# Side-chain substitutions in a minibinder against a Hint domain-containing protein

The target was a Hint domain-containing protein from Rhodobacterales.

Target sequence: MHMSKIELTSNRLLPGLSSDAQVRTPCGPRRIEFIRPGDLIITRDRGLQPVRMVWSYCLEDVQHPTEKPRVPVCLNTRAIGPMMPSRSLVLAPDHKVLVPSYLVASSVTDQGSLLAASGLAGCSKDAFYDNSKTKIEFYNLVFDCHEIIFANGLPVETFHPTVEALSHVDEDARREIQARFPILKKKKDPFPAADYQTIAASDYLPAYA

Starting minibinder: MSKKKKKKLKKEIKRFRQFLKWNAEPLDMYLDGDYDSDIDPEVDEKFVKAFVKDFLKLLKKVIKELKKL

Structure prediction before any mutation:
């Protein structure tokens, strides 16, 4: 029997990187759980950028069938490319990865495309839903813009506080985000749009990897 | 006529060039010592082997399409 791709569209669509994800900084890799507001992070498109906020949430009983599964995705070493990721990475199923342009069927540019981690699950033995844990903590970094950072060598998105994204965040975290970014209470979607298009899983070409 | 074969060759060259572009920075960081091999001691050997393996695979695809011309 084949485990089907889990339907995540009816769940809260929360991104996140597991606490042990190593984020590239000017001082070398640093676990995301130790990153604090004000820390400088190497971003793909804008050089060094200061973290404005860190927020996290905990998933308990990730195997619970009555709560619509929010099973994390594990990307083993080299799941996407020879150095991507450089070590096993666990992330929320809705967290988007920047997939190289040579792995995208309809690519018209060299930039790459965003794909949710759930879209990578099942494409190879190295990308899969990992339900081995009953509890996991996910971290998100918030910058002035939607950024691409490097987690375990893999380019991944950062939190983009759109109205839609905030609708999925629990009320305490949402209030803290809005306190740190008062413009979010005054204007709809005041942050710039993401720099990259999001693709469907059907556009991803693992056969060339 | 070889229009179809030239188009396939250009496609494979484009994929190879993009592979190199996307992997150049991680390789530069490895060579510069930005990865800490003491924390993950197998990273160095496996990175180089995986890169060379995929490099040769894509290069061989380009050569295969070139020989058809």
């Amino acid at each position: 029997m084949h485990m089907s791709k889990i339907e995540l569209t009816s769940n809260r669509l929360l991104p996140g990187l597991s606490s042990d994800a190593q984020v590239r900084t000017p001082c070398g890799p640093r676990r995301i759980e130790f990153i604090r507001p004000g820390d400088l992070i190497i971003t793909r498109d804008r050089g060094l950028q200061p973290v404005r906020m860190v927020w996290s949430y905990c998933l308990e009983d990730v195997q619970h069938p009555t709560e619509k599964p929010r099973v994390p995705v594990c990307l083993n070493t080299r799941a996407i490319g020879p150095m991507m990721p450089s070590r096993s990475l666990v992330l929320a199923p809705d967290h988007k990865v920047l997939v190289p342009s040579y792995l995208v069927a309809s690519s018209v540019t060299d930039q790459g495309s965003l794909l949710a981690a759930s879209g990578l699950a099942g494409c190879s033995k190295d990308a899969f839903y990992d339900n081995s844990k009953t509890k996991i903590e996910f971290y998100n970094l918030v910058f002035d813009c939607h950024e691409i950072i490097f987690a375990n060598g893999l380019p991944v998105e950062t939190f983009h506080p759109t109205v839609e994204a905030l609708s999925h965040v629990d009320e305490d975290a949402r209030r803290e985000i809005q306190a740190r970014f008062p413009i979010l209470k005054k204007k709809k979607d005041p942050f710039p749009a993401a720099d990259y298009q999001t693709i469907a899983a059907s556009d991803y070409l693992p056969a060339y990897a | 006529m070889s229009k179809k074969k030239k188009k396939k060759l250009k496609k494979e060259i484009k994929r190879f060039r993009q592979f190199l572009k996307w992997n150049a920075e991680p390789l530069d960081m490895y060579l510069d010592g930005d990865y800490d091999s003491d924390i993950d001691p197998e990273v160095d050997e496996k990175f180089v082997k995986a890169f060379v393996k995929d490099f040769l695979k894509l290069l061989k695809k380009v050569i295969k399409e070139l020989k058809k011309l």

All structures and effects on binding described here were computed from models of the complex, not measured.

## The first helix and the target's Tyr102 region

The first step combined W22L and F51V. In the starting design, which served as the template, the binder's Trp22 lay against target Arg44, Leu98, Pro100, Tyr102, Gln111 and Gly112 and hydrogen-bonded to Ser101. Phe51, on the binder's second helix, rested on target Pro82. The variant ranked far lower and could not be placed reliably on the target. Both replacements were smaller and non-aromatic, and leucine lacks tryptophan's hydrogen-bond donor, so lost packing and bonding probably mattered, although the blame could not be divided.

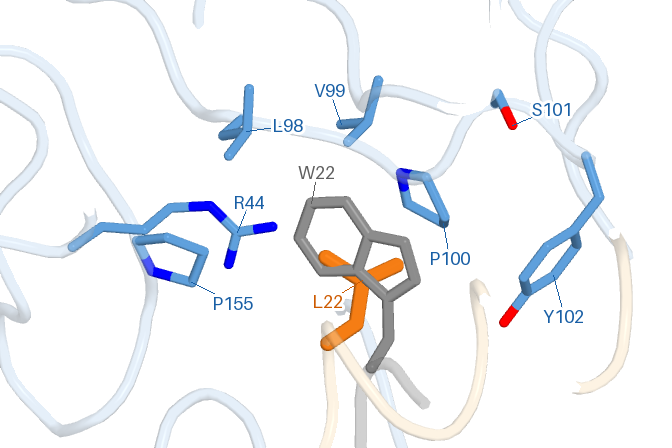
The W22L substitution, with the old side chain in gray, the new one in orange and target residues, including Arg44, Leu98, Pro100, Ser101 and Tyr102, in blue. In every panel, a dashed line is a polar contact in that particular model; the discussion ignores those that don't recur across predictions.

R17S and K61R came next. The binder's Arg17 had no lasting contact with the target, and its Lys61 only grazed target Tyr208. The ranking was essentially unchanged, and the template was kept. Neither new residue engaged the target steadily, which suggested that both positions lay outside the working interface.

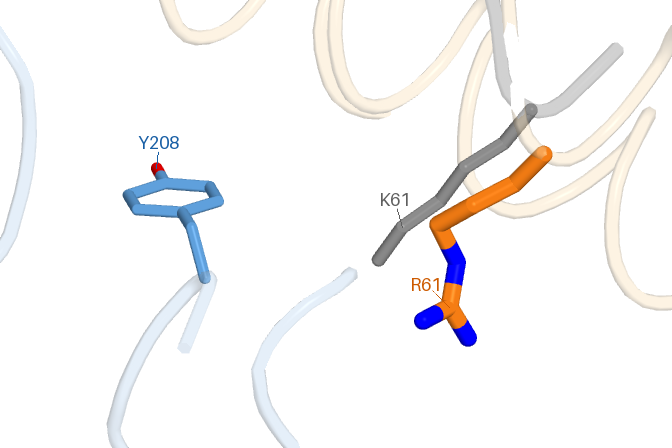
The K61R substitution beside target Tyr208.

The following step paired R15Y with K46Y. The binder's Arg15 hydrogen-bonded to the backbone of target Tyr102 and leaned on Tyr208, while its Lys46 lay against target Arg78, a residue of like charge. This pair was expected to hurt binding severely, and no dependable pose emerged. Any relief of charge repulsion at position 46 was apparently outweighed, perhaps by the loss of arginine's hydrogen bond or the difficulty of fitting two rigid rings.

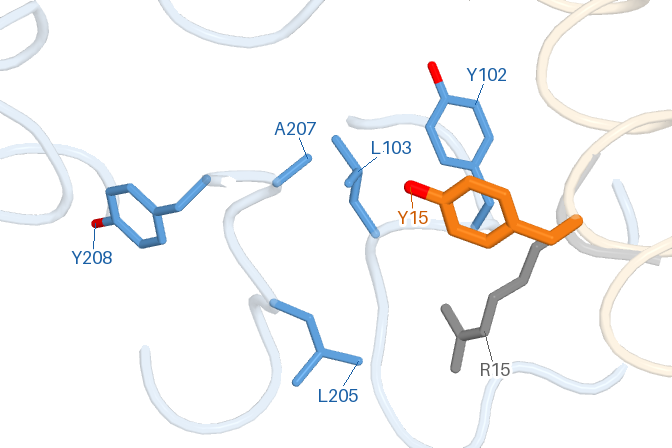
The R15Y substitution with target Tyr102, Leu103, Leu205, Ala207 and Tyr208.

Q18V and W22S altered neighboring turns of the first helix. The binder's Gln18 touched target Tyr102 and hydrogen-bonded to its backbone and to Asp110, next to the broad patch covered by binder Trp22. The design fell far below the template, and its position on the target was uncertain. Valine could not make glutamine's side-chain bonds, and serine offered little of tryptophan's surface, so together they probably left this region poorly filled.

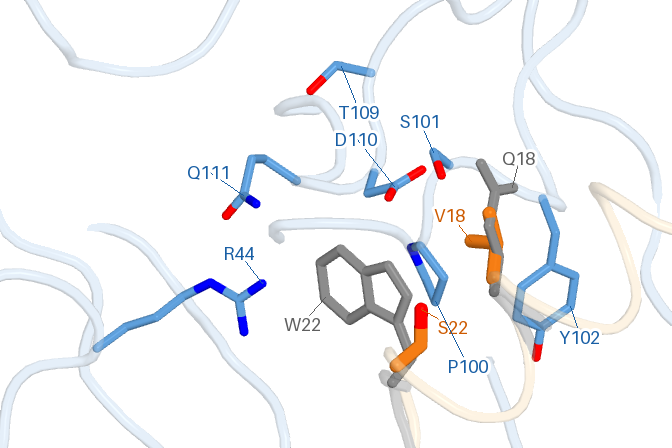
The Q18V and W22S substitutions near target Arg44, Pro100, Ser101, Tyr102 and Asp110.

## The second helix and the interface margins

V43F was tested alone, at a position on the binder's second helix where valine just brushed target Ser86. It ranked level with the template and was not adopted. The phenylalanine packed against target Met83 and Ser86, while binder Tyr30 reached Met83 and binder Asp34 formed a salt bridge with target Arg24. The position evidently had room for a ring, but the contacts did not explain why these additions brought no advantage.

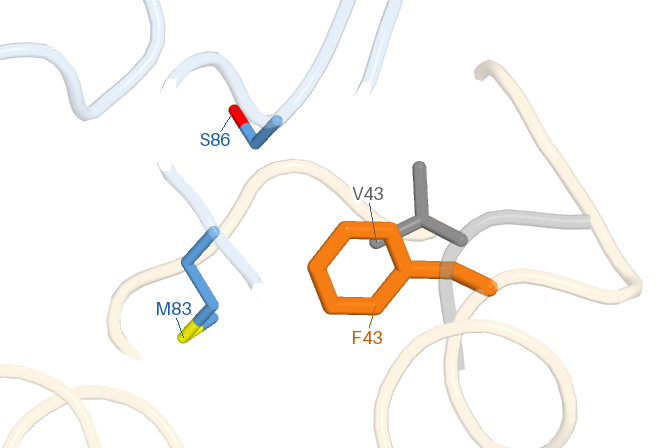
The V43F substitution next to target Met83 and Ser86.

Another step joined K14N and F51N. The binder's Lys14 made only glancing contact with target Ser107, whereas its Phe51 sat on Pro82. The variant ranked lower, with no trustworthy pose. Aromatic rings pack well on proline, and both designs lacking Phe51 had now fared poorly. This pointed to a role for the ring, though neither design isolated it.

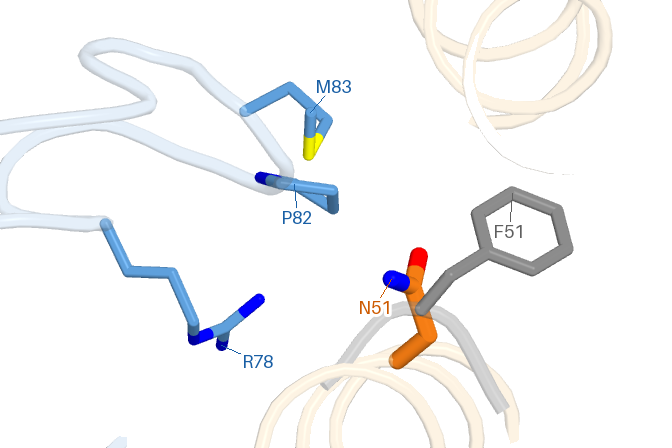
The F51N substitution with target Arg78, Pro82 and Met83.

Q18T was then combined with K21R. The binder's Gln18 bonded to target Tyr102 and Asp110, and its Lys21 lay at the limit of contact with Asp110. The substitutions were expected to hurt, and the model did not settle on a reliable complex. Since arginine preserved the charge at position 21, threonine seemed the likelier cause. Like valine, it is short and branched near the backbone, and it may have been unable to reach the target.

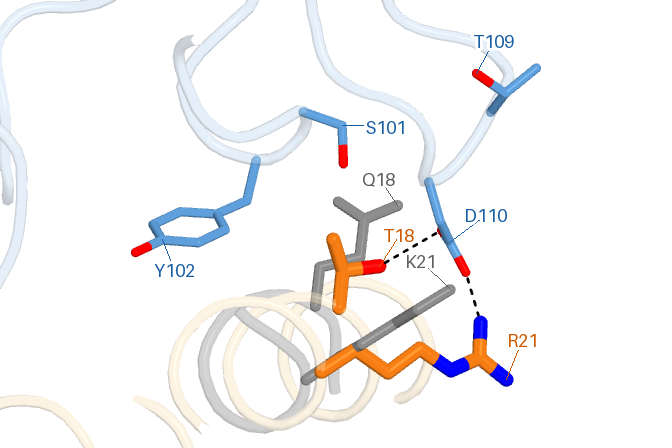
The Q18T and K21R substitutions near target Ser101, Tyr102, Thr109 and Asp110.

## The connecting loop and the first helix

D36E lengthened an acidic side chain in the loop between the binder's helices, where Asp36 had no stable target contact. The variant ranked higher and became the template. Glu36 likewise made no persistent contact in this model, and the only addition was distant, between binder Leu58 and target Tyr102. The contacts therefore offered no direct explanation, although a small adjustment of the loop or the overall pose was possible.

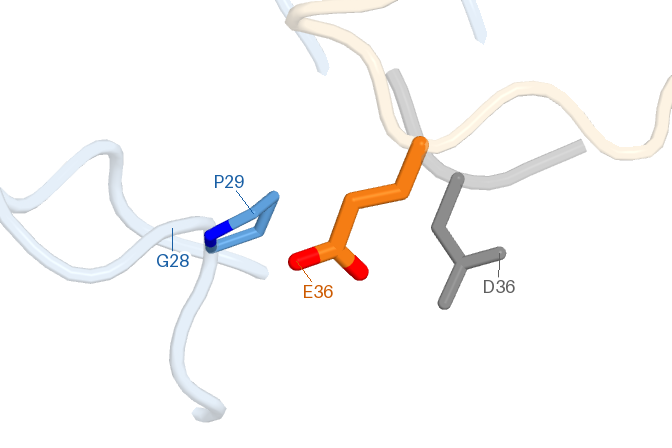
The D36E substitution near target Gly28 and Pro29.

The next step, N23F, replaced a first-helix asparagine that lay against target Pro82. It ranked below the new template. Phe23 still touched Pro82, and binder Glu25 gained a salt bridge to target Arg44, with binder Trp22 also meeting Gln111. However, binder Phe47 lost Pro82 and binder Leu58 lost Tyr102. The larger side chain may have crowded the site and eased the second helix away.

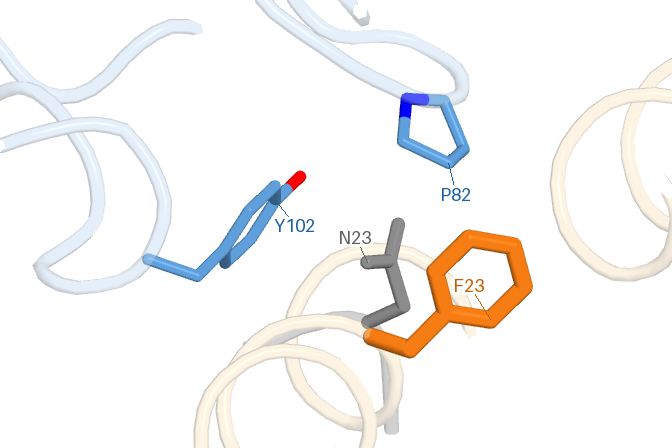
The N23F substitution with target Pro82 and Tyr102.

Q18W and S37G were introduced together. In this template the binder's Gln18 lay against target Tyr102 and Asp110, hydrogen-bonding to the latter, and its loop residue Ser37 had no regular partner. The pair was expected to help binding, and both substitutions were carried forward. Trp18 spread across target Ser101, Tyr102 and the loop from Ser107 to Asp110. Gly37 only skimmed target Pro29, while binder Glu36 now packed against Gly153. Taken with the valine and threonine variants, this suggested that position 18 rewarded reach and surface area even without glutamine's hydrogen bond, though added loop flexibility from glycine may also have contributed.

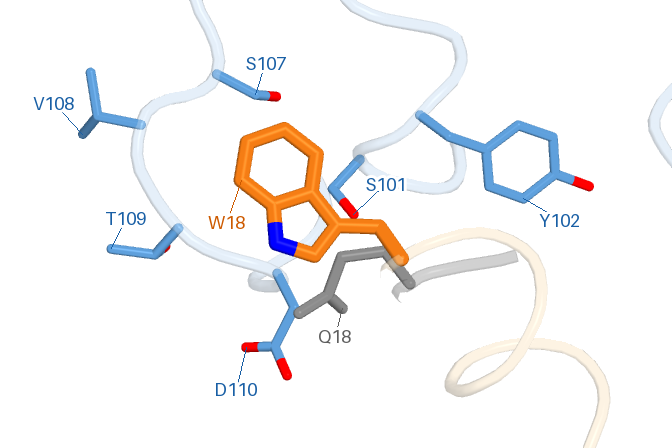
The Q18W substitution against target Ser101, Tyr102, Ser107, Val108, Thr109 and Asp110.

## Around the target's Pro82 and Met83

R15K and F47A followed. The binder's Arg15 packed on target Tyr102 and bonded to its backbone, and its Phe47 lay on target Met83. The ranking hardly moved, so the template stayed. Lys15 scarcely reached Tyr102, but Ala47 still touched Met83. Binder Asn23 shifted from Pro82 to Met83, binder Phe51 also met Met83, and the salt bridge to target Arg24 passed from binder Glu36 to Glu42. These rearrangements may have offset the losses, and neither Arg15's hydrogen bond nor Phe47's ring appeared indispensable.

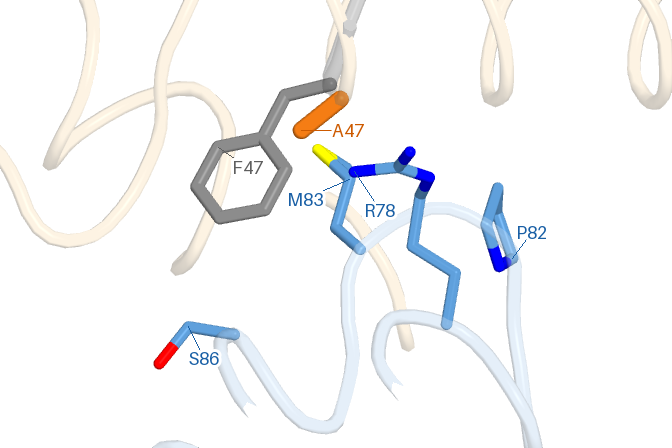
The F47A substitution with target Arg78, Pro82, Met83 and Ser86.

Y30V and D44Q changed a residue on each binder helix, neither of which touched the target consistently. This design ranked far higher and took over as the template. Val30 packed against target Met83, as did binder Asn23 and Phe51, and Asn23 gained a hydrogen bond to target Tyr102. Gln44 remained out of contact. A compact hydrophobic residue at position 30 plausibly let the binder close around the methionine, but an indirect benefit from removing the charge at position 44 could not be excluded.

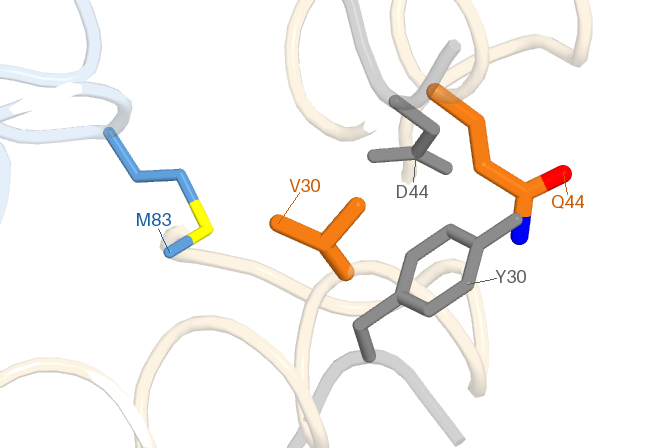
The Y30V and D44Q substitutions, shown with target Met83.

The subsequent step combined W22K and E36I. The binder's Trp22 still covered the patch around target Leu98, Pro100 and Tyr102, bonding to Ser101 and the backbone of Asp110. Its Glu36 by now formed a salt bridge with target Arg24 and touched Ser86 and Gly153. A steep drop in rank resulted, and no credible pose was found. Lysine would have brought a positive charge near target Arg44 without replacing the flat ring, and isoleucine could not pair with Arg24. Either change might have been responsible.

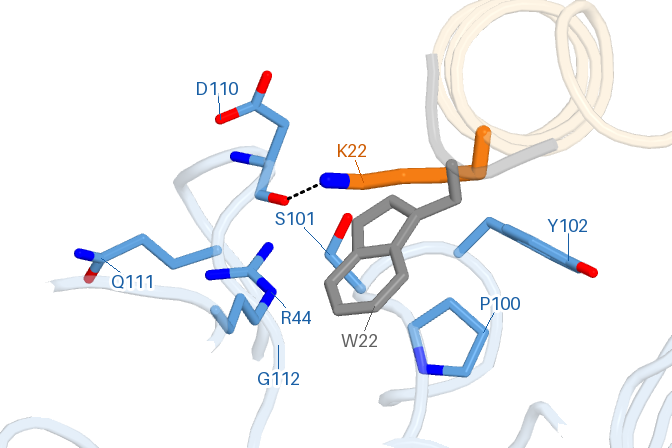
The W22K substitution among target Arg44, Pro100, Ser101, Tyr102, Asp110, Gln111 and Gly112.

N23K and A50S approached target Pro82 from opposite helices. The binder's Asn23 touched Pro82 and Met83 while bonding to Tyr102, and its Ala50 fitted against target Arg78 and Pro82. The combination was expected to hurt greatly, and the binder's placement became unreliable. Lysine, like phenylalanine before it, may have been too large for position 23, while serine put a polar group into a close packing contact.

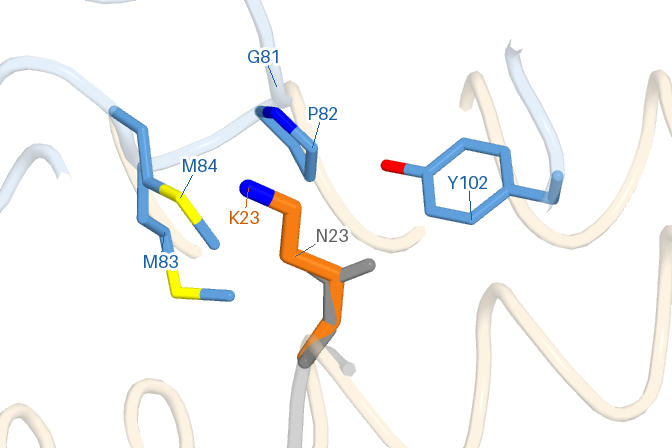
The N23K variant laid onto the earlier design's pose, with target Gly81, Pro82, Met83, Met84 and Tyr102.

R15L and A50D removed the binder arginine that bonded to the backbone of target Tyr102 and the alanine that sat against Arg78 and Pro82. The variant ranked far lower. Leu15 still packed on Tyr102 but made no hydrogen bond, and Asp50 kept alanine's contacts while adding a salt bridge to Arg78. Binder Phe47 gained Pro82, but binder Phe19 lost it, and Asn23 lost both Met83 and its bond to Tyr102. The salt bridge thus did not rescue the design. Aspartate may have disturbed the fit around Pro82, and since lysine had been tolerated at position 15, the loss of positive charge there may also have counted.

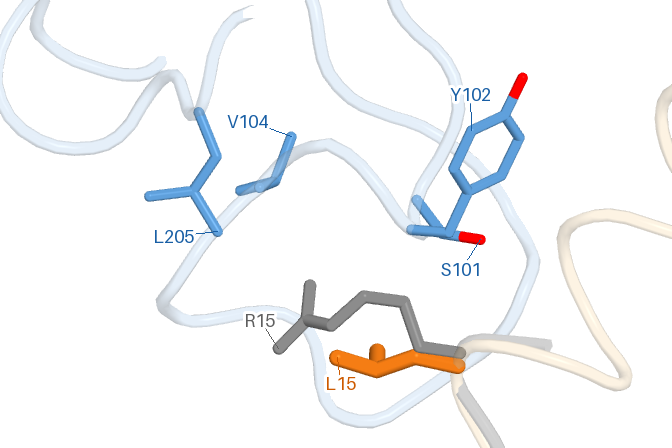
The R15L substitution with target Ser101, Tyr102, Val104 and Leu205.

Y35F and E36K altered adjacent residues of the binder's loop. Tyr35 hydrogen-bonded to the backbone of target Met83 and packed on Met83 and Ser86, while Glu36 paired with target Arg24. These substitutions were expected to hurt markedly. Neither new residue held a steady contact, and binder Asn23, Val30 and Phe51 all lost Met83. Removing the hydroxyl and reversing the charge facing Arg24 probably released the loop and disrupted the neighboring packing.

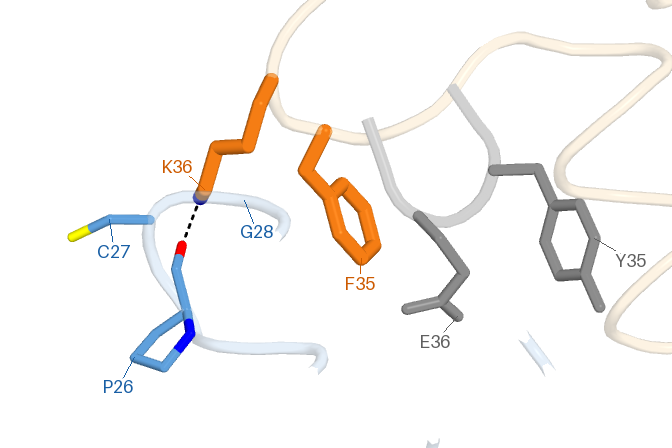
The Y35F and E36K substitutions near target Pro26, Cys27 and Gly28, with the old binder laid onto the new pose.

## What the target wants from a binder

The best design overall was the template produced by Y30V and D44Q, which also carried D36E, Q18W and S37G. It ranked far higher than the starting design, and its interface was predicted with confidence.

Final minibinder: MSKKKKKKLKKEIKRFRWFLKWNAEPLDMVLDGDYEGDIDPEVQEKFVKAFVKDFLKLLKKVIKELKKL

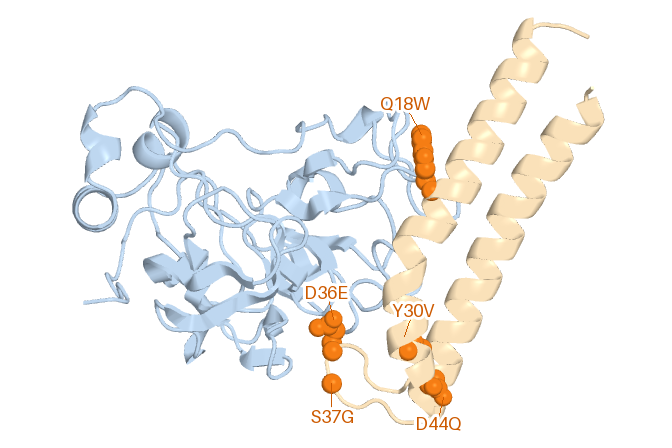
The whole final complex, with the target in pale blue, the binder in pale orange and the side chains that differ from the start as orange spheres.

The predictions favored a binder that covered two target regions. Around target Tyr102 and the loop leading to Asp110, they favored broad aromatic side chains at binder positions 18 and 22, with a long, positively charged residue at 15. Around target Pro82 and Met83, they favored a close fit: a small polar Asn23, a compact hydrophobic Val30, a small Ala50 and an aromatic Phe51. In the binder's loop, Tyr35 supplied a hydrogen bond to the Met83 backbone, and Glu36 complemented target Arg24. Binder positions 17, 43, 47 and 61 appeared more tolerant.

The predictions disfavored replacing Trp22 or Phe51, shortening position 18, enlarging position 23, making position 50 polar, and removing the loop's hydroxyl and negative charge. Most of these lessons came from paired substitutions, so the individual preferences remained inferences. Added contacts alone did not ensure a higher rank, and the predictions favored designs that preserved the fit at both target regions.